Interviewer: The target is carbon monoxide dehydrogenase from Candidatus Marsarchaeota group 1.

Its sequence is: MEITGSYTVSQDISTVISLSSDMTKIAPCLKGVTQVEKLTPENLIGRIKVSVGIVKGTFDLNATVKKLSEDSIELMLILKGTLGTAEGIIVVKASNLQGKTQLTWKGDVELKGLAANIGKSLVEQVSNSLVEEIYKCLFR

The starting minibinder is: GPSSPHRYKYRLRLPADRAARLAFLARLLRLANSKDPETKKAIAGFTVEVDEDTDEIEVEHDELSEAFEEFIRILRRLMQ

The predicted pose of the binder on its target:
Amino acid sequence: MEITGSYTVSQDISTVISLSSDMTKIAPCLKGVTQVEKLTPENLIGRIKVSVGIVKGTFDLNATVKKLSEDSIELMLILKGTLGTAEGIIVVKASNLQGKTQLTWKGDVELKGLAANIGKSLVEQVSNSLVEEIYKCLFR
Amino acid sequence: GPSSPHRYKYRLRLPADRAARLAFLARLLRLANSKDPETKKAIAGFTVEVDEDTDEIEVEHDELSEAFEEFIRILRRLMQ
Repeated sequence: MEITGSYTVSQDISTVISLSSDMTKIAPCLKGVTQVEKLTPENLIGRIKVSVGIVKGTFDLNATVKKLSEDSIELMLILKGTLGTAEGIIVVKASNLQGKTQLTWKGDVELKGLAANIGKSLVEQVSNSLVEEIYKCLFR
Repeated sequence: GPSSPHRYKYRLRLPADRAARLAFLARLLRLANSKDPETKKAIAGFTVEVDEDTDEIEVEHDELSEAFEEFIRILRRLMQ
């Protein structure tokens, strides 16, 4: 399923891309990470607690980030647990908007197992919250 | 600090049988994903954490009330 969202920060594009293409900077800002098994600039392996509405579950996490261009990054997440599997690829693009940086993203999320019954609206809400919290944490 | 104790917690065991466990978790996710306005209102303010390491769920809310007790009864019925 496709998800989209946006967020605005005051830092310039180069700063935004530099920090958000480094997993060592993103990982402390991934809300809910409870254990870190591996952390490099490109990859995080660990465990994460994720809330879907009122339900919070723990998943095995494999997250990857890479810089696509001077104004875009790709975030890939694979979450696996008893509640199901979620696989997401999210491309975040940065552009100048009236002296600030506007972040817009488009993601493709695939759900398997019990999670496949979660509606698009809730998946979009959870996905957008995750991306927004990363940038809010990086630039507060 | 004691600021955490204003959240009331209650623990329930997940069904031991795997098929029953998956059926319960499916019903729980359907409840959490409900579009029904009355259901959304009734579950607002609750958190249900699924802990597979201890085979439990933990229910949290700001108040220990009749709504809390009714929610626990609903969860037990979903486990049947």

Designer: Every structure and binding effect here is a computational prediction, not a measurement.

Interviewer: By your best estimate, does changing binder Phe71 to Val strengthen, weaken or preserve binding?

Designer: Weakens it greatly, by this estimate. Phe71, in helix 3, rests against target Ile54. Valine loses that contact, probably for lack of reach, and binder Leu29 also loses target Val55.

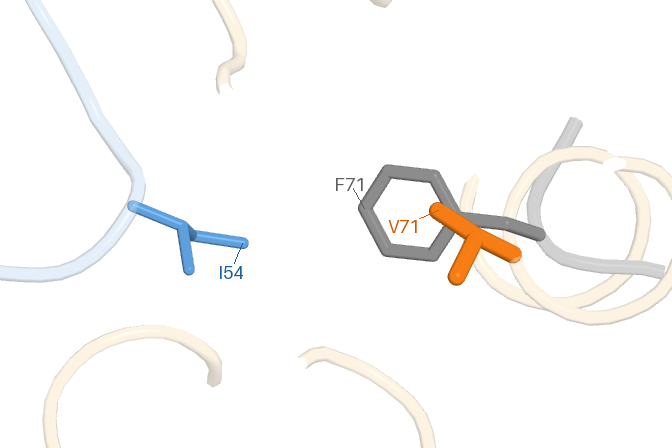
Phe71 to Val beside target Ile54, with the old side chain gray, the new one orange and the target blue. Only one of the repeated predictions is pictured each time, with dashes for its possible hydrogen bonds; a bond that most other predictions lack is treated as absent in the text.

Interviewer: With binder Lys35 to Asn, Phe46 to Leu and Glu52 to Leu, would binding suffer?

Designer: Yes, predicted binding suffers badly. Among these loop residues, Lys35 and Phe46 only graze the target, while Glu52 hydrogen-bonds to target Thr82. Leucine's side chain cannot do that, but the variant has no reliable pose, and the substitutions cannot be judged separately.

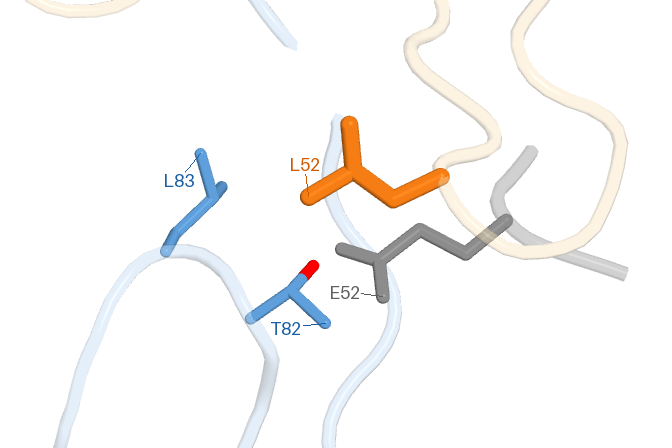
Glu52 to Leu, with target Thr82 and Leu83.

Interviewer: Characterise the effect of binder Arg30 to Asn.

Designer: Neutral: predicted binding is essentially unaltered. This helix 1 arginine has no stable contact, and asparagine merely brushes target Asn117. The starting sequence remains the working design.

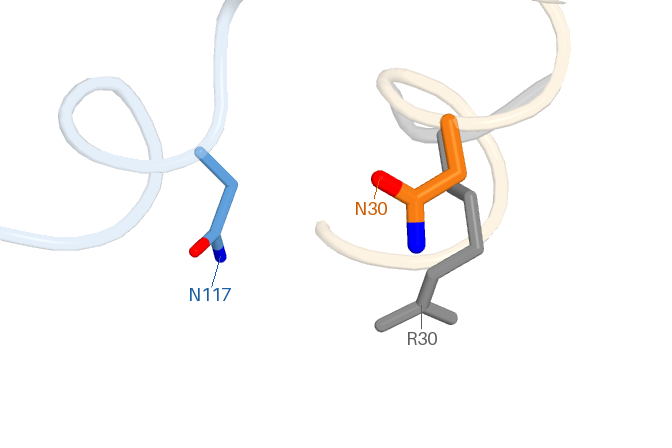
Arg30 to Asn, with target Asn117.

Interviewer: What is your estimate for binder Leu25 to Ile, Lys35 to Asp and Met79 to Leu?

Designer: Weaker binding, as computed. In helix 1, Ile25 keeps target Leu83 and Leu114 but loses Thr82, and binder Leu29 loses target Leu83. Asp35 gives up a faint contact with target Ser121, while position 79 stays uninvolved. Isoleucine's branching near the backbone may fit poorly, though this trial doesn't isolate it.

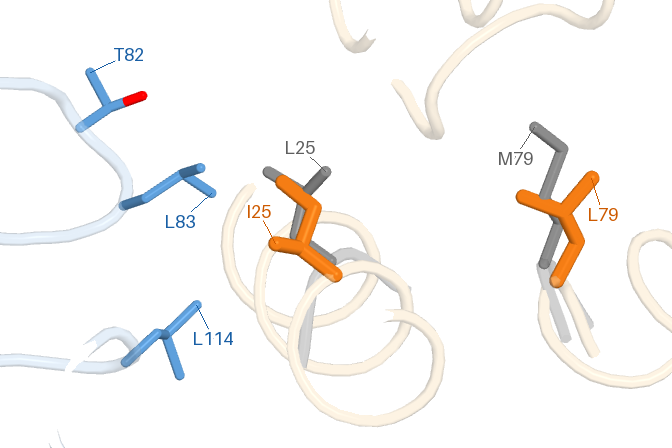
Leu25 to Ile and Met79 to Leu, with target Thr82, Leu83 and Leu114.

Interviewer: Would binding suffer with binder Val48 to Asn, Glu49 to Val and Asp53 to Gly?

Designer: Yes, severely, in the prediction. Val48, in strand 2, makes backbone hydrogen bonds with target Ile54 and Lys56, while Glu49 and Asp53 form salt bridges with target Lys49 and Arg47, respectively. The variant cannot be placed confidently. Removing both charges and a strand-favouring valine plausibly undermines this edge.

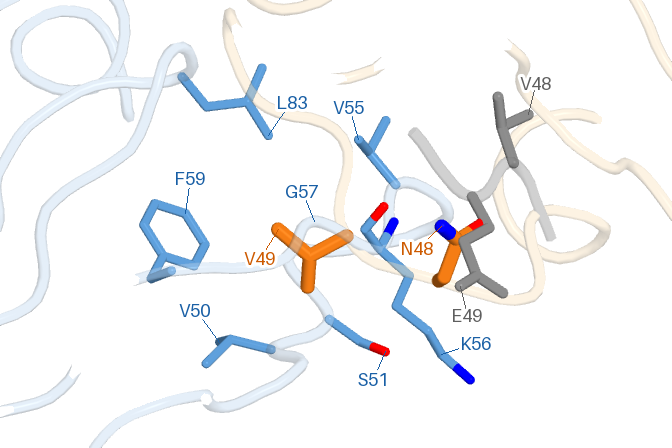
Glu49 to Val and Val48 to Asn, laid onto the earlier pose, with target residues including Val55, Lys56 and Gly57.

Interviewer: How would you characterise binder Asn33 to Gln?

Designer: Favourable: predicted binding improves. Asn33, in helix 1, lies against target Ile118. Glutamine keeps that contact, adds target Leu122, and hydrogen-bonds to the backbone of target Asn117 and Gly119. One extra methylene apparently brings the amide within reach. Gln33 joins the working design.

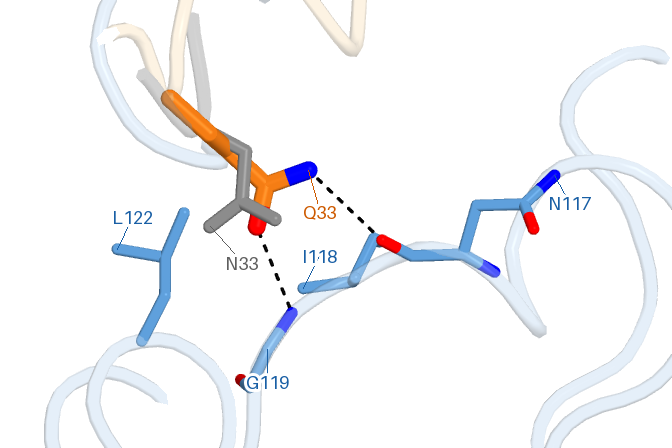
Asn33 to Gln, with target Asn117, Ile118, Gly119 and Leu122.

Interviewer: Do binder Leu25 to Ile, Ala26 to Leu and Glu49 to Val strengthen, weaken or preserve binding?

Designer: Weaken it, by this estimate. Ile25 loses target Leu114 and only skims Leu83, Leu26 makes just glancing contacts, and Val49 keeps target Lys56 but loses the salt bridge to Lys49. Binder Gln33 also loses target Asn117 and Ile118. New contacts around target Thr82 and Leu83 apparently don't compensate.

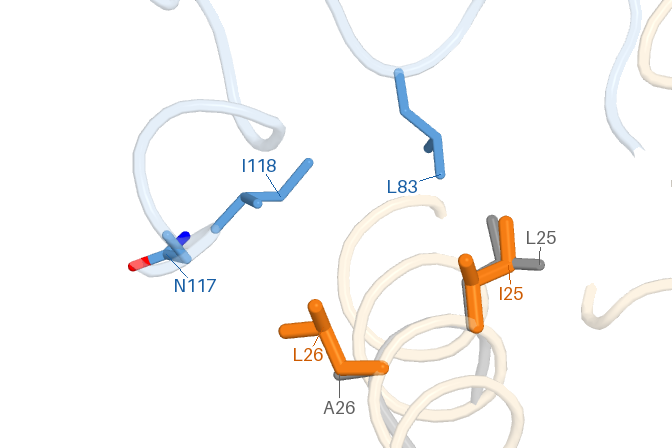
Leu25 to Ile and Ala26 to Leu, with the old binder laid onto the new pose beside target Leu83, Asn117 and Ile118.

Interviewer: With binder Lys9 to Val, Leu22 to Asp and Asp53 to Glu, would binding suffer?

Designer: No, it is actually predicted to improve, and all three enter the working design. Position 9, in strand 1, has no steady contact either way, and Asp22, in helix 1, meets target Leu114 as leucine does. Glu53 only grazes target Arg47, whose salt bridge passes to binder Glu52. Binder Leu29 trades target Leu114 for Asn117 and Ile118. These shifts may help, but no single substitution can take the credit.

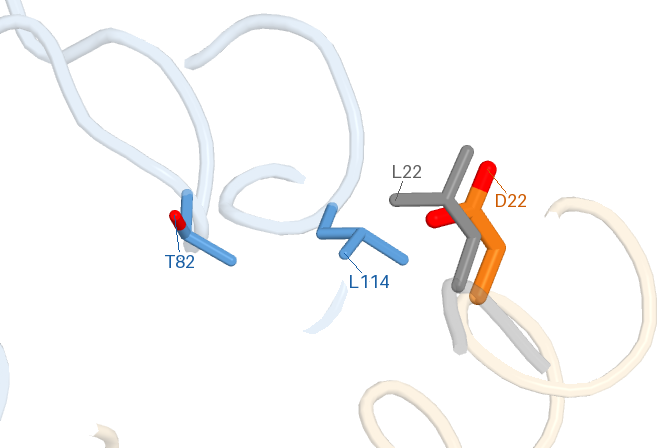
Leu22 to Asp, with target Thr82 and Leu114.

Interviewer: Characterise the effect of binder Phe46 to Ala.

Designer: Unfavourable: modelled binding suffers. Either residue in this loop scarcely reaches target Ile54, so the contacts don't explain it. The ring may support the binder's own fold.

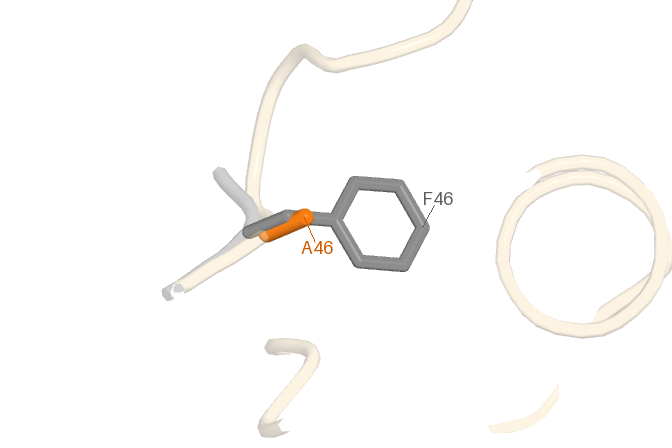
Phe46 to Ala, with no target residue close enough to draw.

Interviewer: What is your best estimate for binder Ser4 to Ala?

Designer: Binding is preserved, by this estimate. Neither residue in this loop holds the target. Binder Arg30 gains a hydrogen bond to target Asn117 without evident benefit, so Ser4 stays.

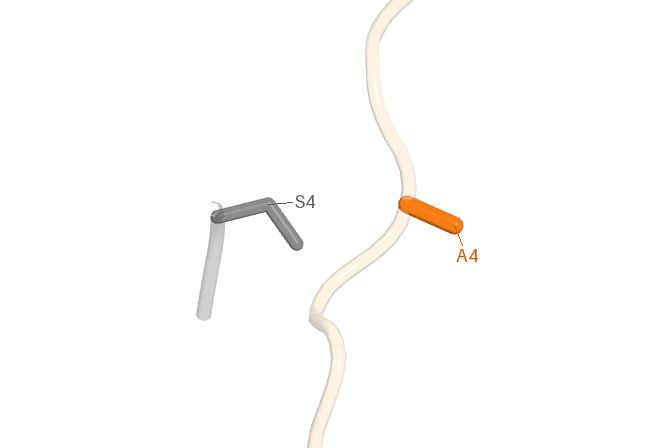
Ser4 to Ala, with the old binder laid onto the new pose and no target residue nearby.

Interviewer: Would binding suffer with binder Gly1 to Ser, Phe46 to Ala and Leu78 to Gln?

Designer: Yes, predicted binding falls sharply. Positions 1 and 78 lack stable target contacts before and after, and position 46 still brushes target Ile54. The loss exceeds that from Ala46 alone, perhaps because polar glutamine disturbs the packing of helix 3.

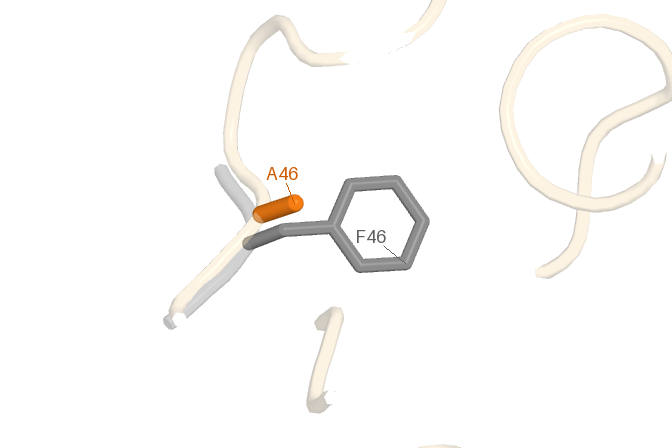
Phe46 to Ala, with no target residue in drawing range.

Interviewer: Characterise binder Thr39 to Ile together with Phe46 to Ala and Leu78 to Gln.

Designer: Very unfavourable for predicted binding. Position 39, in helix 2, has no steady target contact either way, and binder Val48 even gains contacts with target Ile54 and Val55. This trial and the previous one share Ala46 and Gln78, suggesting that the pair harms the fold.

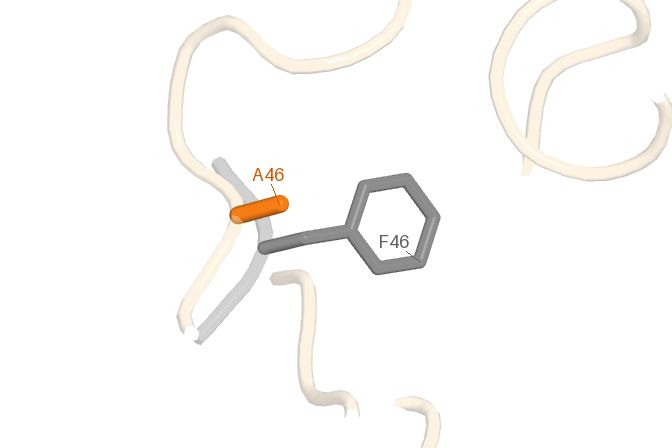
Phe46 to Ala, with no target residue near enough to show.

Interviewer: Do binder Thr39 to Ile, Ile43 to Leu and Phe71 to Leu strengthen, weaken or preserve binding?

Designer: Weaken it greatly, by this estimate. Leu43, in helix 2, retains contact with target Ile54, but Leu71 loses it, just as valine does. That fits a need for phenylalanine's reach, although the other substitutions may contribute.

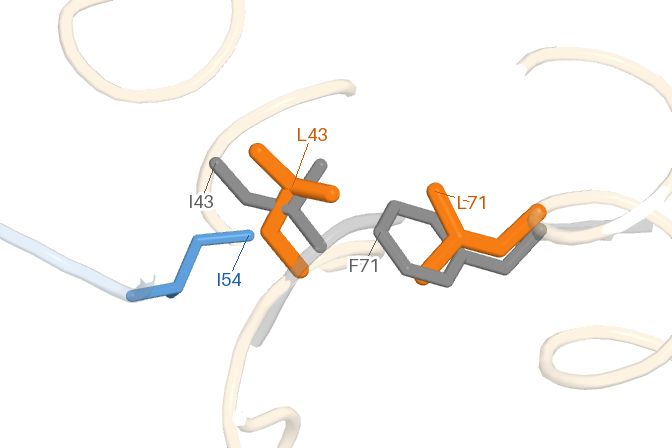
Ile43 to Leu and Phe71 to Leu, with target Ile54.

Interviewer: Would binding suffer with binder Gly1 to Ser alone?

Designer: No, it is expected to hold steady. Neither residue at this terminus engages the target, and Gly1 stays. That points further toward Gln78 as the extra burden in the earlier trial containing Ser1.

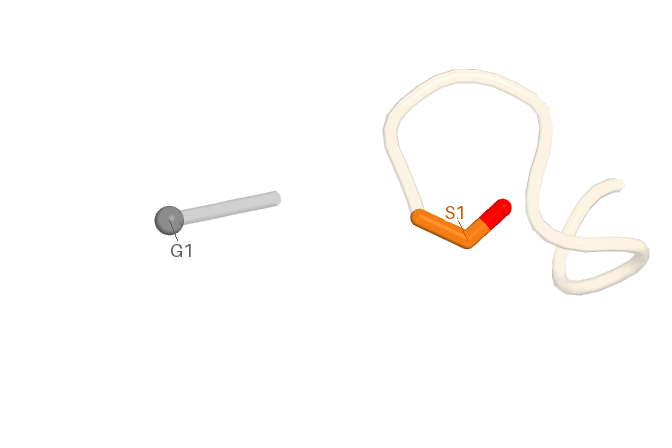
Gly1 to Ser, with the old binder laid onto the new pose and no target residue nearby.

Interviewer: Characterise the effect of binder His6 to Tyr.

Designer: Neutral: computed binding is about the same. Neither ring at this loop position makes a lasting target contact, and the working design keeps histidine.

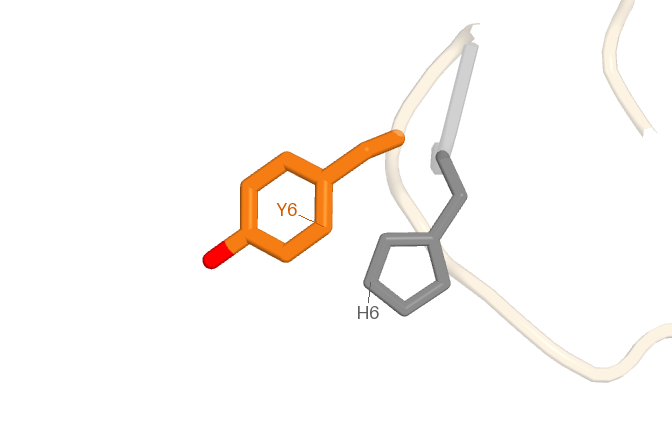
His6 to Tyr, with no target residue close enough to draw.

Interviewer: Could you estimate the effect of binder Leu28 to Ile?

Designer: Much weaker binding, by this estimate. Leu28, in helix 1, sits against target Val55, which isoleucine hardly reaches. Binder Leu29 trades target Ile118 for Leu114, and binder Glu52 loses its salt bridge to target Arg47. Leucine and isoleucine are isomers, so shape probably makes the difference.

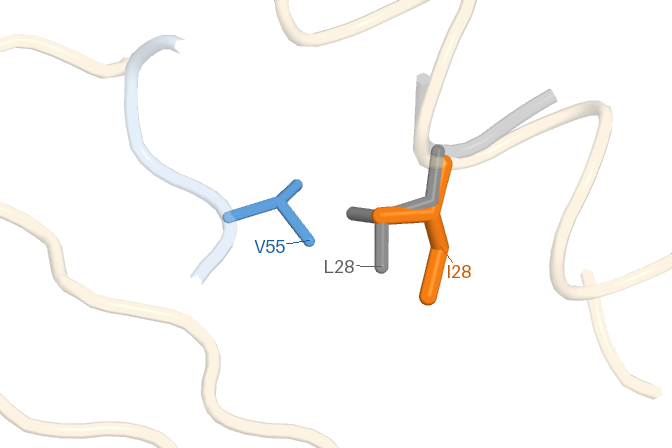
Leu28 to Ile, with target Val55.

Interviewer: With binder Ala32 to Tyr, would binding suffer?

Designer: Yes, heavily, according to the prediction. Ala32, in helix 1, lightly touches target Val52, Ile54 and Val55. The tyrosine variant has no dependable pose, probably because the ring has too little room.

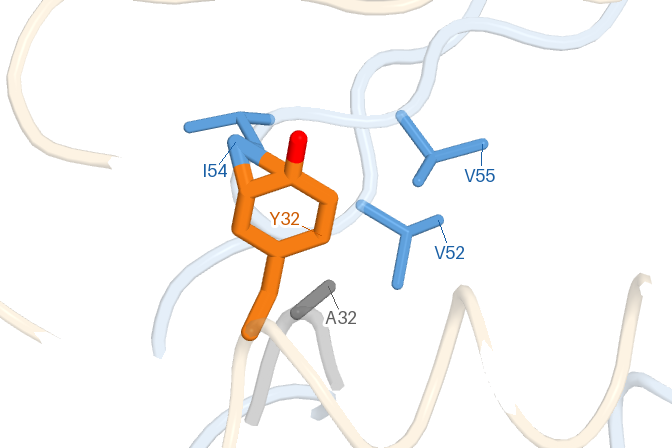
Ala32 to Tyr, with target Val52, Ile54 and Val55.

Interviewer: Which design comes out best overall?

Designer: The one carrying Lys9 to Val, Leu22 to Asp, Asn33 to Gln and Asp53 to Glu. Its predicted binding is far better than the starting design's, and its interface is confidently modelled.

Its sequence is: GPSSPHRYVYRLRLPADRAARDAFLARLLRLAQSKDPETKKAIAGFTVEVDEETDEIEVEHDELSEAFEEFIRILRRLMQ

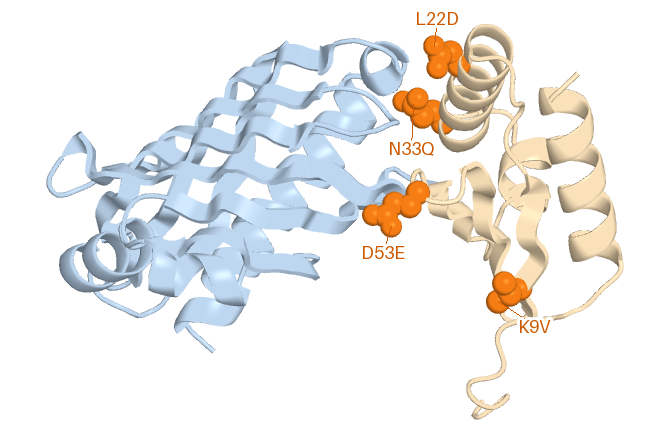
The final complex, with the target pale blue, the binder pale orange and side chains that differ from the start as orange spheres.

Interviewer: What does this target want from a binder?

Designer: The predictions favour a closely fitted hydrophobic centre: binder Ile43 and a large aromatic Phe71 against target Ile54, binder Leu28 and Leu29 against target Val55, and binder Leu25 against target Leu83 and Leu114.

Around it, they favour a strand pairing binder Val48 and Val50 with the target backbone, acidic binder Glu49 and Glu52 facing target Lys49 and Arg47, and binder Gln33 reaching the backbone of target Asn117 and Gly119.

They argue against bulk at binder position 32, smaller side chains at 46 and 71, and isoleucine at 28. On the less certain evidence of combined substitutions, they also disfavour isoleucine at 25, glutamine at 78 and removal of the interface's acidic side chains.